# A minibinder on the molecular chaperone Tir

## The starting design and its target

The starting design is a 63-residue minibinder that lays its second helix across a β-sheet of the molecular chaperone Tir from Halodesulfovibrio. Its first helix and C-terminal loop touch the flanks of that site. The structures, and every effect on binding, are a model's predictions and have not been measured.

Target sequence, possibly a single domain: MSTEKTNAVFDNLMNEVLDNIGLSGLESTESGVYLISVDDTVTVNIACPDDECVFLFSYVGELDEESASEKMKEMLRFNALTTKWAPVMHLSDDNEIVIWGKELLKDLEKTSFIAIFQSFIDFALEASEWSAKPVSGESSAQQVEETEDPMWMSQNFIRA

Starting binder sequence: SKEEVTEEEYALFMLKLQAELKKIKKNAKNGRDYIESFIRYLREFARENPNFAEYLKVIIRAR

In silico complex, binder last:
């Protein structure tokens, strides 16, 4: 691969996202990868490594041994079918909790990508909060509700 | 609030980041491997370079 090969389509879409969130000074020194820190809580990584698929992904926590069984059940429920776009919750080989989404670059346009990016941020922030909660009392029925359902739990019924 | 990051440190960081991400891209077996290797590298680098976390926020900012 040559050193000058860049993906202008991806970079143009990223410029639209950066404009939408108030980061309108274009960063031209970075190619193919974007790292966006949100509220000092999560970093959203966006890349198009094969020039065909755009990956959005974020580390959101680690699976602790004491709560692993209950949290893994909740991760599976997160990945259930949903009616709206939602990322996938993933457990890495190092027991790290990663949230990710994948889209075909050719299917994306300005408005849809901005919407996906905003949704991904919301899911990542909620997942980060969820992963940080102590779980010693969490094994009770789903009737024990936090003040409100996390967005990803209410939207995880259809997921492509 | 601002960490002291010199232009030389920035240039070295960018070279290291780009080189390692290219290596990860070439060596990744699939998307999962790419994402996991990517996250592992950045988290390890940030732990070894405390001012990097503040600098990382700047990489994509307009100023």
């Amino acid at each position: 691969m040559s050193t000058e090969k860049t993906n202008a389509v991806f970079d143009n879409l990223m410029n639209e996202v950066l404009d939408n969130i108030g980061l309108s000074g274009l960063e031209s020194t970075e190619s193919g990868v974007y790292l966006i820190s949100v509220d000092d809580t999560v970093t959203v990584n966006i890349a198009c490594p094969d020039d065909e698929c755009v990956f959005l992904f974020s580390y959101v926590g680690e699976l602790d041994e004491e709560s692993a069984s209950e949290k893994m059940k909740e991760m599976l429920r997160f990945n259930a079918l949903t009616t709206k776009w939602a990322p996938v919750m993933h457990l890495s080989d190092d027991n790290e909790i990663v949230i990710w989404g994948k889209e075909l670059l050719k299917d994306l346009e300005k408005t849809s990508f901005i919407a996906i990016f905003q949704s991904f941020i919301d899911f990542a922030l909620e997942a980060s909060e969820w992963s940080a909660k102590p779980v010693s009392g969490e094994s009770s029925a789903q009737q024990v509700e936090e003040t409100e359902d996390p967005m990803w739990m209410s939207q995880n019924f259809i997921r492509a | 609030s601002k960490e002291e990051v010199t232009e030389e440190e920035y240039a070295l960081f960018m070279l290291k980041l780009q080189a390692e991400l290219k290596k990860i891209k070439k060596n990744a077996k699939n998307g999962r491997d790419y994402i996991e290797s990517f996250i592992r590298y950045l988290r390890e680098f940030a732990r070894e370079n405390p001012n990097f976390a503040e600098y990382l926020k700047v990489i994509i900012r307009a100023r």

On binder helix 2, Tyr34, Ile35, Phe38 and Ile39 surround the target's Phe57, while Arg32, Glu36, Arg40 and Arg43 face more polar ground. Each step changes the current lead, meaning the best design so far, and is judged against it.

## Helix 2 and its neighbours

Step 1 is p.Arg40Val, and according to the structural model it sharply decreases binding. The binder's Arg40 forms a salt bridge with target Asp94, whereas the variant cannot be placed reliably on the target. Valine offers the carboxylate no polar partner and is a poor helix former, either of which could contribute.

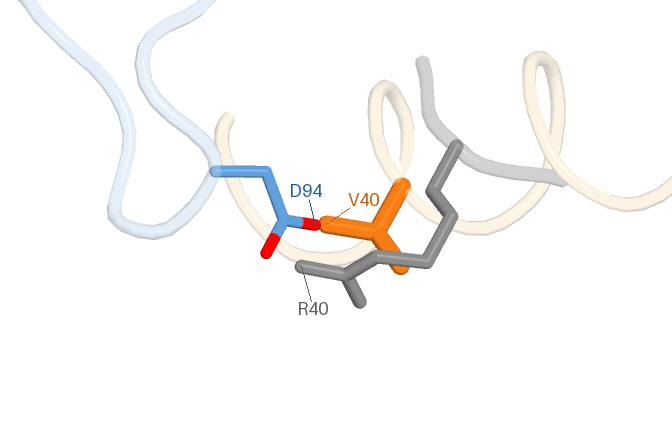
The p.Arg40Val substitution near target Asp94, with the old side chain gray, the new one orange and target residues blue. Each close-up shows one of several predicted models, with close polar atoms joined by dashes; a bond that most other predictions lack is treated as absent in the text.

Step 2 combines p.Arg43Lys and p.Ile60Leu, and with the current lead as the baseline, predicted affinity falls steeply. Binder Arg43 hydrogen-bonds to target Tyr59 and pairs with Glu62 and Glu96, while binder Ile60 touches target Ile36. The variant has no dependable pose. Lysine keeps the charge but lacks arginine's broad, flat hydrogen-bonding group, though the leucine may share the blame.

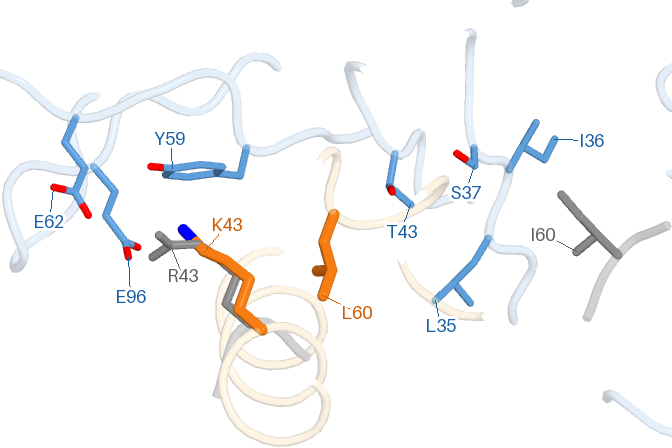
The p.Arg43Lys and p.Ile60Leu variant laid onto the earlier pose, with target Ile36, Tyr59, Glu62 and Glu96.

Step 3 pairs p.Lys25Gln with p.Glu36Ser, which appears to compromise computed binding severely. Binder Lys25 hydrogen-bonds to the backbone of target Pro49, and binder Glu36 to target His90 and the Asp93 backbone. The variant's placement is uncertain. Serine is probably too short to stand in for glutamate, but the two effects cannot be separated.

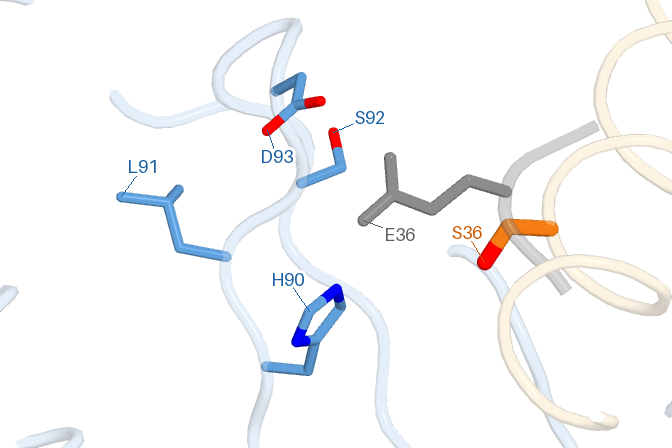
The p.Glu36Ser substitution laid onto the earlier pose, beside target His90, Ser92 and Asp93.

Step 4 makes p.Lys25Ile alone, and the model predicts a large decrease in binding. No trustworthy pose remains. The binder's lysine both lies against target Pro49 and reaches its backbone, so a long, flexible side chain with a charged tip may suit this spot better than a branched hydrocarbon.

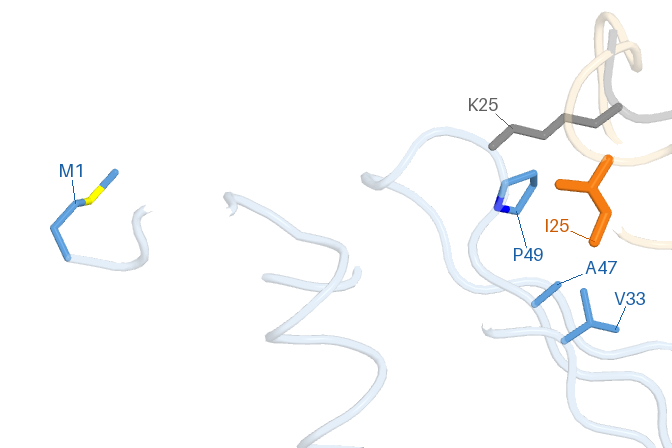
The p.Lys25Ile substitution near target Val33, Ala47 and Pro49.

Step 5, p.Arg43Gly, lowers predicted affinity far below that of the current lead. Glycine has nothing with which to reach target Tyr59, Glu62 or Glu96, and the model finds no convincing arrangement. This lone substitution supports a role for binder Arg43, although glycine may also loosen the helix.

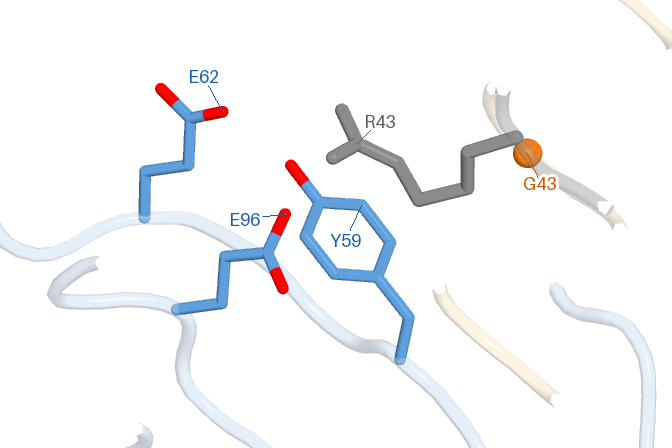
The p.Arg43Gly variant laid onto the earlier pose, with target Tyr59, Glu62 and Glu96.

Step 6 brings p.Ile39Trp and p.Lys57Asn, which together appear to damage modelled binding badly. Binder Ile39 nestles among target Phe57, Tyr59 and Val98, and binder Lys57 touches target Asp40. The variant has no reliable pose. Tryptophan may be too bulky for that site, but it is not tested apart from the asparagine.

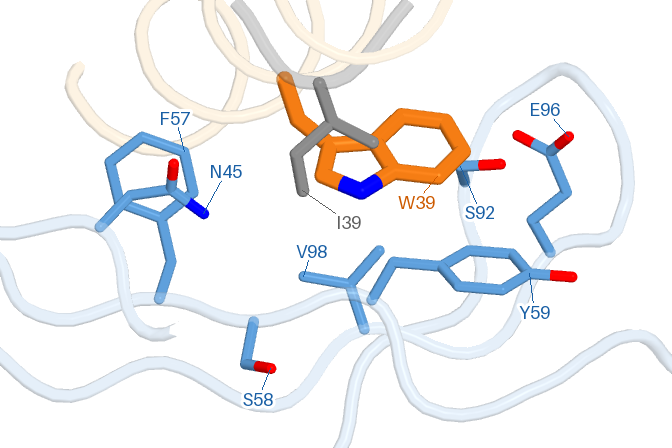
The p.Ile39Trp substitution among target Phe57, Tyr59 and Val98.

Step 7 is p.Tyr34Trp, which according to the model greatly decreases binding. The binder's tyrosine fits against target Ala47, Pro49 and Phe57, and with tryptophan the pose becomes doubtful. Both are aromatic, so the size and shape of the ring seem to matter.

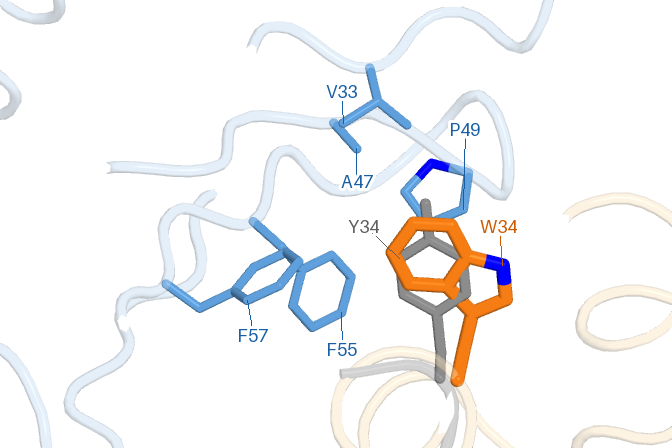
The p.Tyr34Trp substitution beside target Ala47, Pro49 and Phe57.

Step 8 joins p.Tyr34Asp to p.Ala62Arg, and predicted affinity drops far below the baseline. Again the variant cannot be placed with assurance. Aspartate would bring a small, charged group to the nonpolar patch that binder Tyr34 covers, a plausible cause. Binder Ala62 has no consistent target contact, but harm from the arginine cannot be excluded.

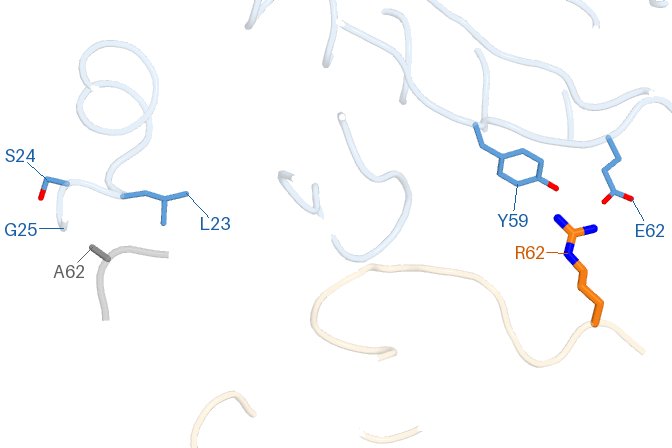
The p.Ala62Arg substitution laid onto the earlier pose, near target Leu23, Ser24, Gly25, Tyr59 and Glu62.

Step 9, p.Arg32Tyr, appears to weaken computed binding greatly. Binder Arg32 rests against target His90, a modest contact that hardly explains why the variant has no secure pose. With such varied changes all unsettling it, the starting pose may itself be marginal, so these explanations deserve caution. The starting design remains the current lead.

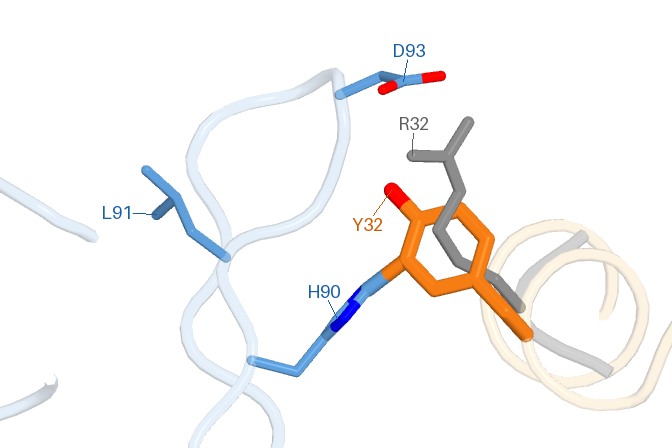
The p.Arg32Tyr substitution near target His90, Leu91 and Asp93.

## The C-terminal loop

Step 10 is p.Lys57Pro, and according to the model it greatly increases binding. Where the binder's lysine touched target Asp40, proline lies against target Leu23 and Ile36 and forms a backbone hydrogen bond with Ser37. The pose shifts, and binder Ile59 gains contact with target Ile21, Leu23 and Ile36. Proline restricts the backbone and may hold the loop in a shape that runs alongside the target's strand, with nonpolar side chains facing nonpolar surface. This variant becomes the current lead.

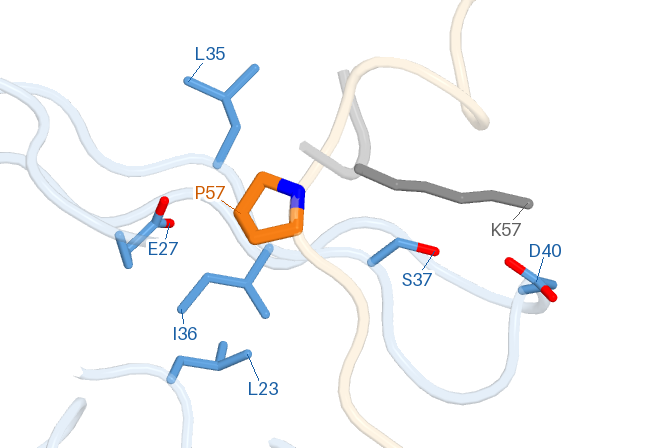
The p.Lys57Pro substitution with target Leu23, Ile36, Ser37 and Asp40.

Step 11, p.Arg61Lys, keeps predicted affinity about level with the current lead. Either binder residue makes a backbone hydrogen bond to target Asp39, leans on Ile121 and Leu125, and forms a salt bridge with Asp122. A long side chain ending in a positive charge seems sufficient. Arg61 stays.

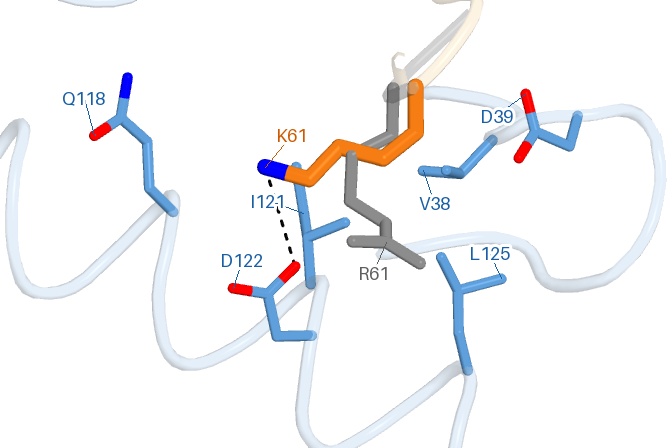
The p.Arg61Lys substitution near target Asp39, Ile121, Asp122 and Leu125.

## Helix 1 and the loops at either end

Step 12 combines p.Gln18Glu and p.Tyr41Phe, and the pair appears to boost modelled binding. Binder Gln18 only grazes target Thr29 and Ser31, whereas glutamate settles against Thr29 and Glu30 and hydrogen-bonds to the Glu30 backbone, despite their like charges. Neither residue at binder position 41 touches the target consistently. Binder Leu21 regains target Val33 and binder Phe38 gains target Leu35, while binder Leu56 loses target Ser37. Glutamate has the visible contacts, but phenylalanine could act through the binder's own packing, so the credit goes to the pair. Both enter the current lead.

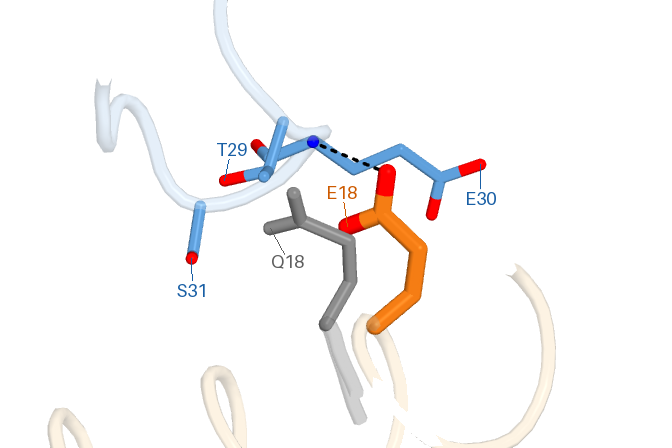
The p.Gln18Glu substitution beside target Thr29, Glu30 and Ser31.

Step 13 is p.Lys2Arg, which the model predicts leaves binding essentially unaffected. Neither side chain makes a lasting target contact from the binder's N-terminus, and the charge is conserved. The substitution is not kept.

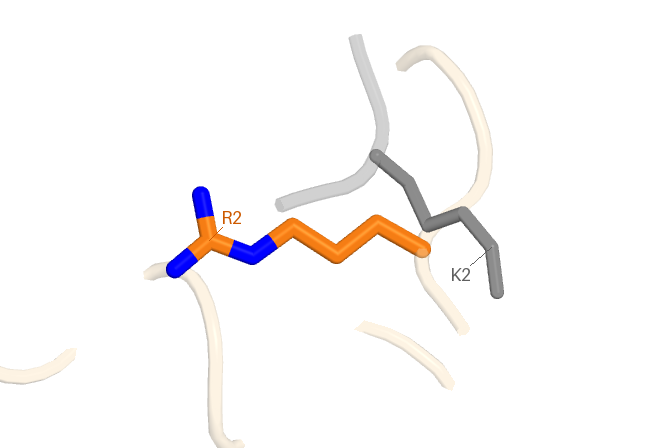
The p.Lys2Arg substitution, with the old binder laid onto the new pose and no target residue close enough to draw.

Step 14, p.Leu56Arg, lowers predicted affinity steeply from the baseline. Binder Leu56 sits against target Leu35 and Thr43. Arginine touches Ser37 and hydrogen-bonds to Thr43 but gives up Leu35, and binder Arg61 loses its backbone bond to target Asp39. The new hydrogen bond evidently does not repay the lost nonpolar contact and the disturbance further along the loop. Leu56 stays.

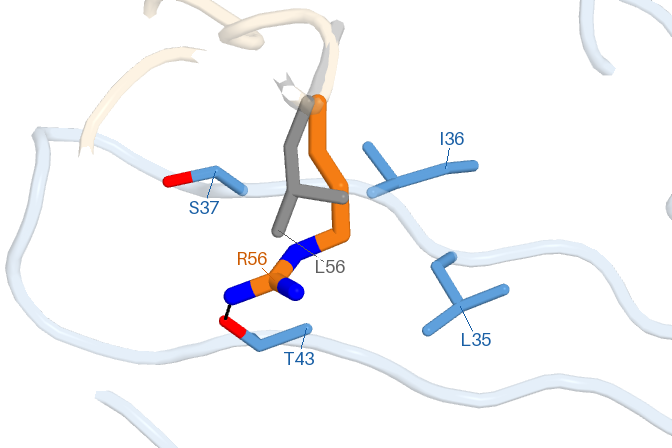
The p.Leu56Arg substitution with target Leu35, Ser37 and Thr43.

Step 15 pairs p.Leu21Gln with p.Gly31Met and appears to compromise computed binding. Glutamine still touches target Val33, and methionine reaches target Pro49, Asp50 and Phe55, where glycine only brushed Phe55. Binder Leu56 gains target Ser37, and binder Ile59 gains target Phe117. However, binder Glu18 loses target Thr29, and the salt bridge from binder Lys22 to target Glu30 disappears. Either substitution might nudge helix 1 out of position, and added contacts need not mean a better fit. Neither is kept.

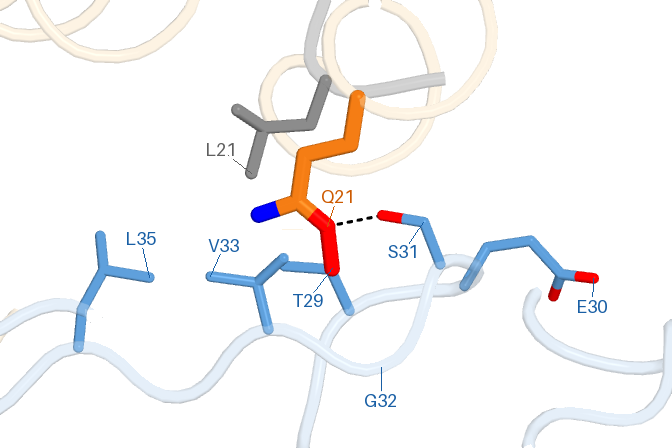
The p.Leu21Gln substitution near target Thr29, Glu30 and Val33.

## Side chains along the strands

Step 16 makes p.Ile59Leu and p.Arg63His, and according to the model binding is about unchanged. Leucine keeps target Ile21 and the backbone hydrogen bonds with Ser37 and Asp39, but loses Leu23, Ile36 and Val38. Binder Arg61 slips off target Leu125, and binder Leu56 gains target Ser37. Binder position 63 has no stable contact either way. The backbone pairing may matter more here than the exact side-chain shape. The current lead stands.

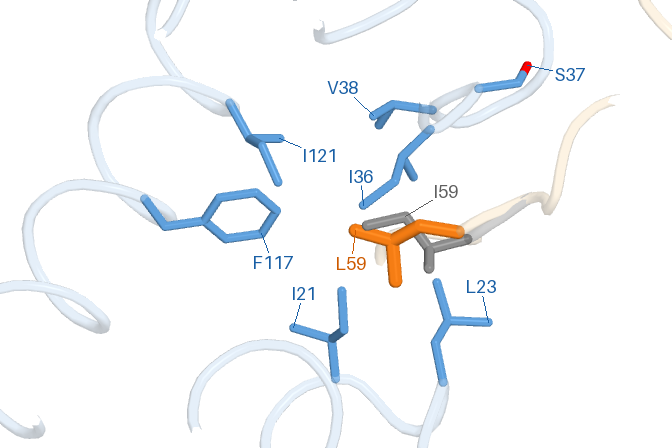
The p.Ile59Leu substitution among target Ile21, Leu23, Ile36, Ser37 and Val38.

Step 17, p.Ile35Val with p.Arg40His, holds predicted affinity near the baseline. The smaller valine keeps target Phe57 but loses Phe55 and Trp100. Histidine replaces the salt bridge to target Asp94 with a hydrogen bond, and binder Glu18 gains a bond to the target's Ser31 backbone. Set beside step 1, this suggests that a polar partner for Asp94 may suffice, although the current lead may simply be more forgiving than the starting design. Neither substitution is carried forward.

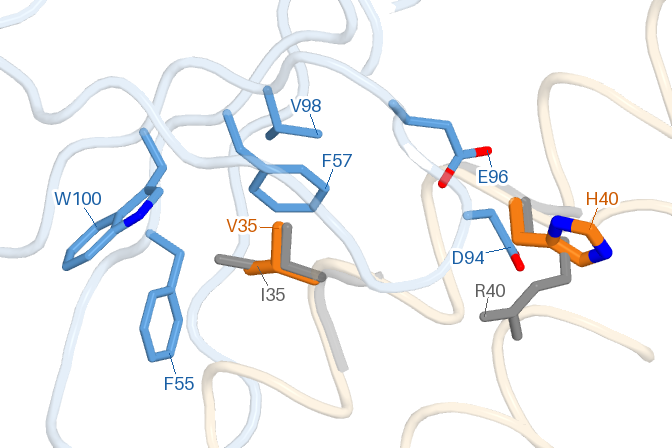
The p.Ile35Val and p.Arg40His substitutions with target Phe55, Phe57, Asp94 and Trp100.

Step 18 combines p.Glu18Val and p.Glu36Arg, which appears to undermine modelled binding severely. Valine loses the backbone hydrogen bond to target Glu30 and only skims Glu30 and Ser31. Arginine makes no consistent contact, abandoning target His90, Ser92 and Asp93, though binder Leu56 gains target Ser37. Both glutamates sit near acidic target residues, yet their hydrogen bonds seem to be worth more than relief from that repulsion. The cost cannot be divided between the substitutions, and neither is kept.

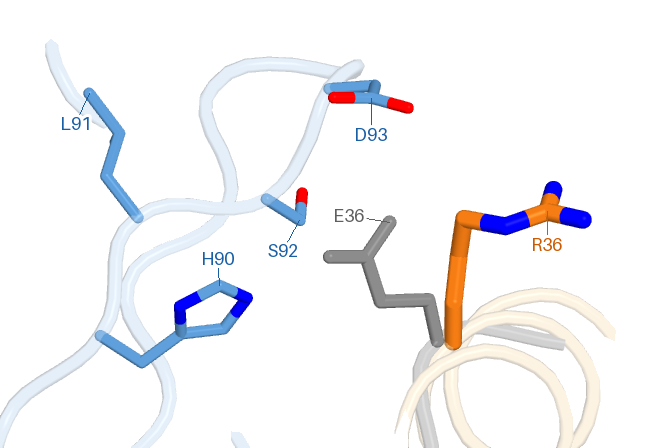
The p.Glu36Arg substitution near target His90, Ser92 and Asp93.

## The interface as a whole

The best design is the one from step 12, carrying p.Gln18Glu, p.Tyr41Phe and p.Lys57Pro. It is predicted to bind far better than the starting design, and the model places it with confidence.

Final binder sequence: SKEEVTEEEYALFMLKLEAELKKIKKNAKNGRDYIESFIRFLREFARENPNFAEYLPVIIRAR

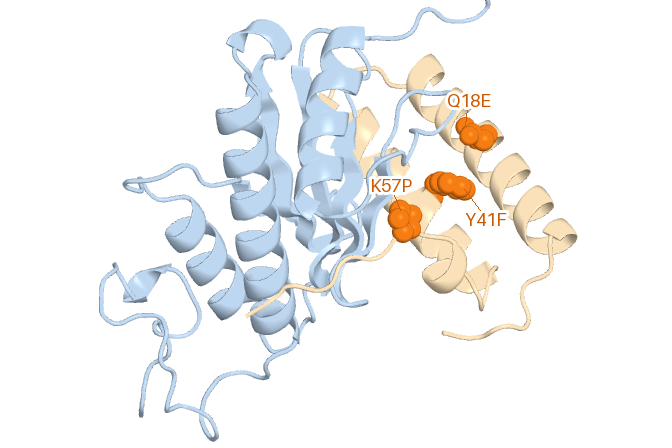
The final complex, with the target pale blue, the binder pale orange and the side chains that differ from the start as orange spheres.

The predictions favor a nonpolar face on helix 2 over target Phe57 and Leu35, built from binder Tyr34, Ile35, Phe38, Ile39 and Leu42. Valine seems tolerable at position 35, but tryptophan at 34 is disfavored, as are variants containing Asp34 or Trp39. Around that face, they favor binder Arg43 for target Tyr59, Glu62 and Glu96, a polar partner for Asp94 at position 40, and Arg32 and Glu36 beside target His90 and Asp93. On helix 1, the favored design has Glu18 and Lys22 at the target's Glu30 loop, Leu21 at Val33 and Lys25 at Pro49.

The clearest predicted gain comes from binder Pro57, in a loop whose backbone pairs with target Ser37 and Asp39. That loop does best with leucine at 56, isoleucine or leucine at 59, and arginine or lysine at 61 facing target Asp122. The predictions argue against putting a charge on the nonpolar contact at 56, stripping the polar side chains from 25, 40 or 43, or discarding hydrogen-bonding glutamates merely because a like charge lies nearby.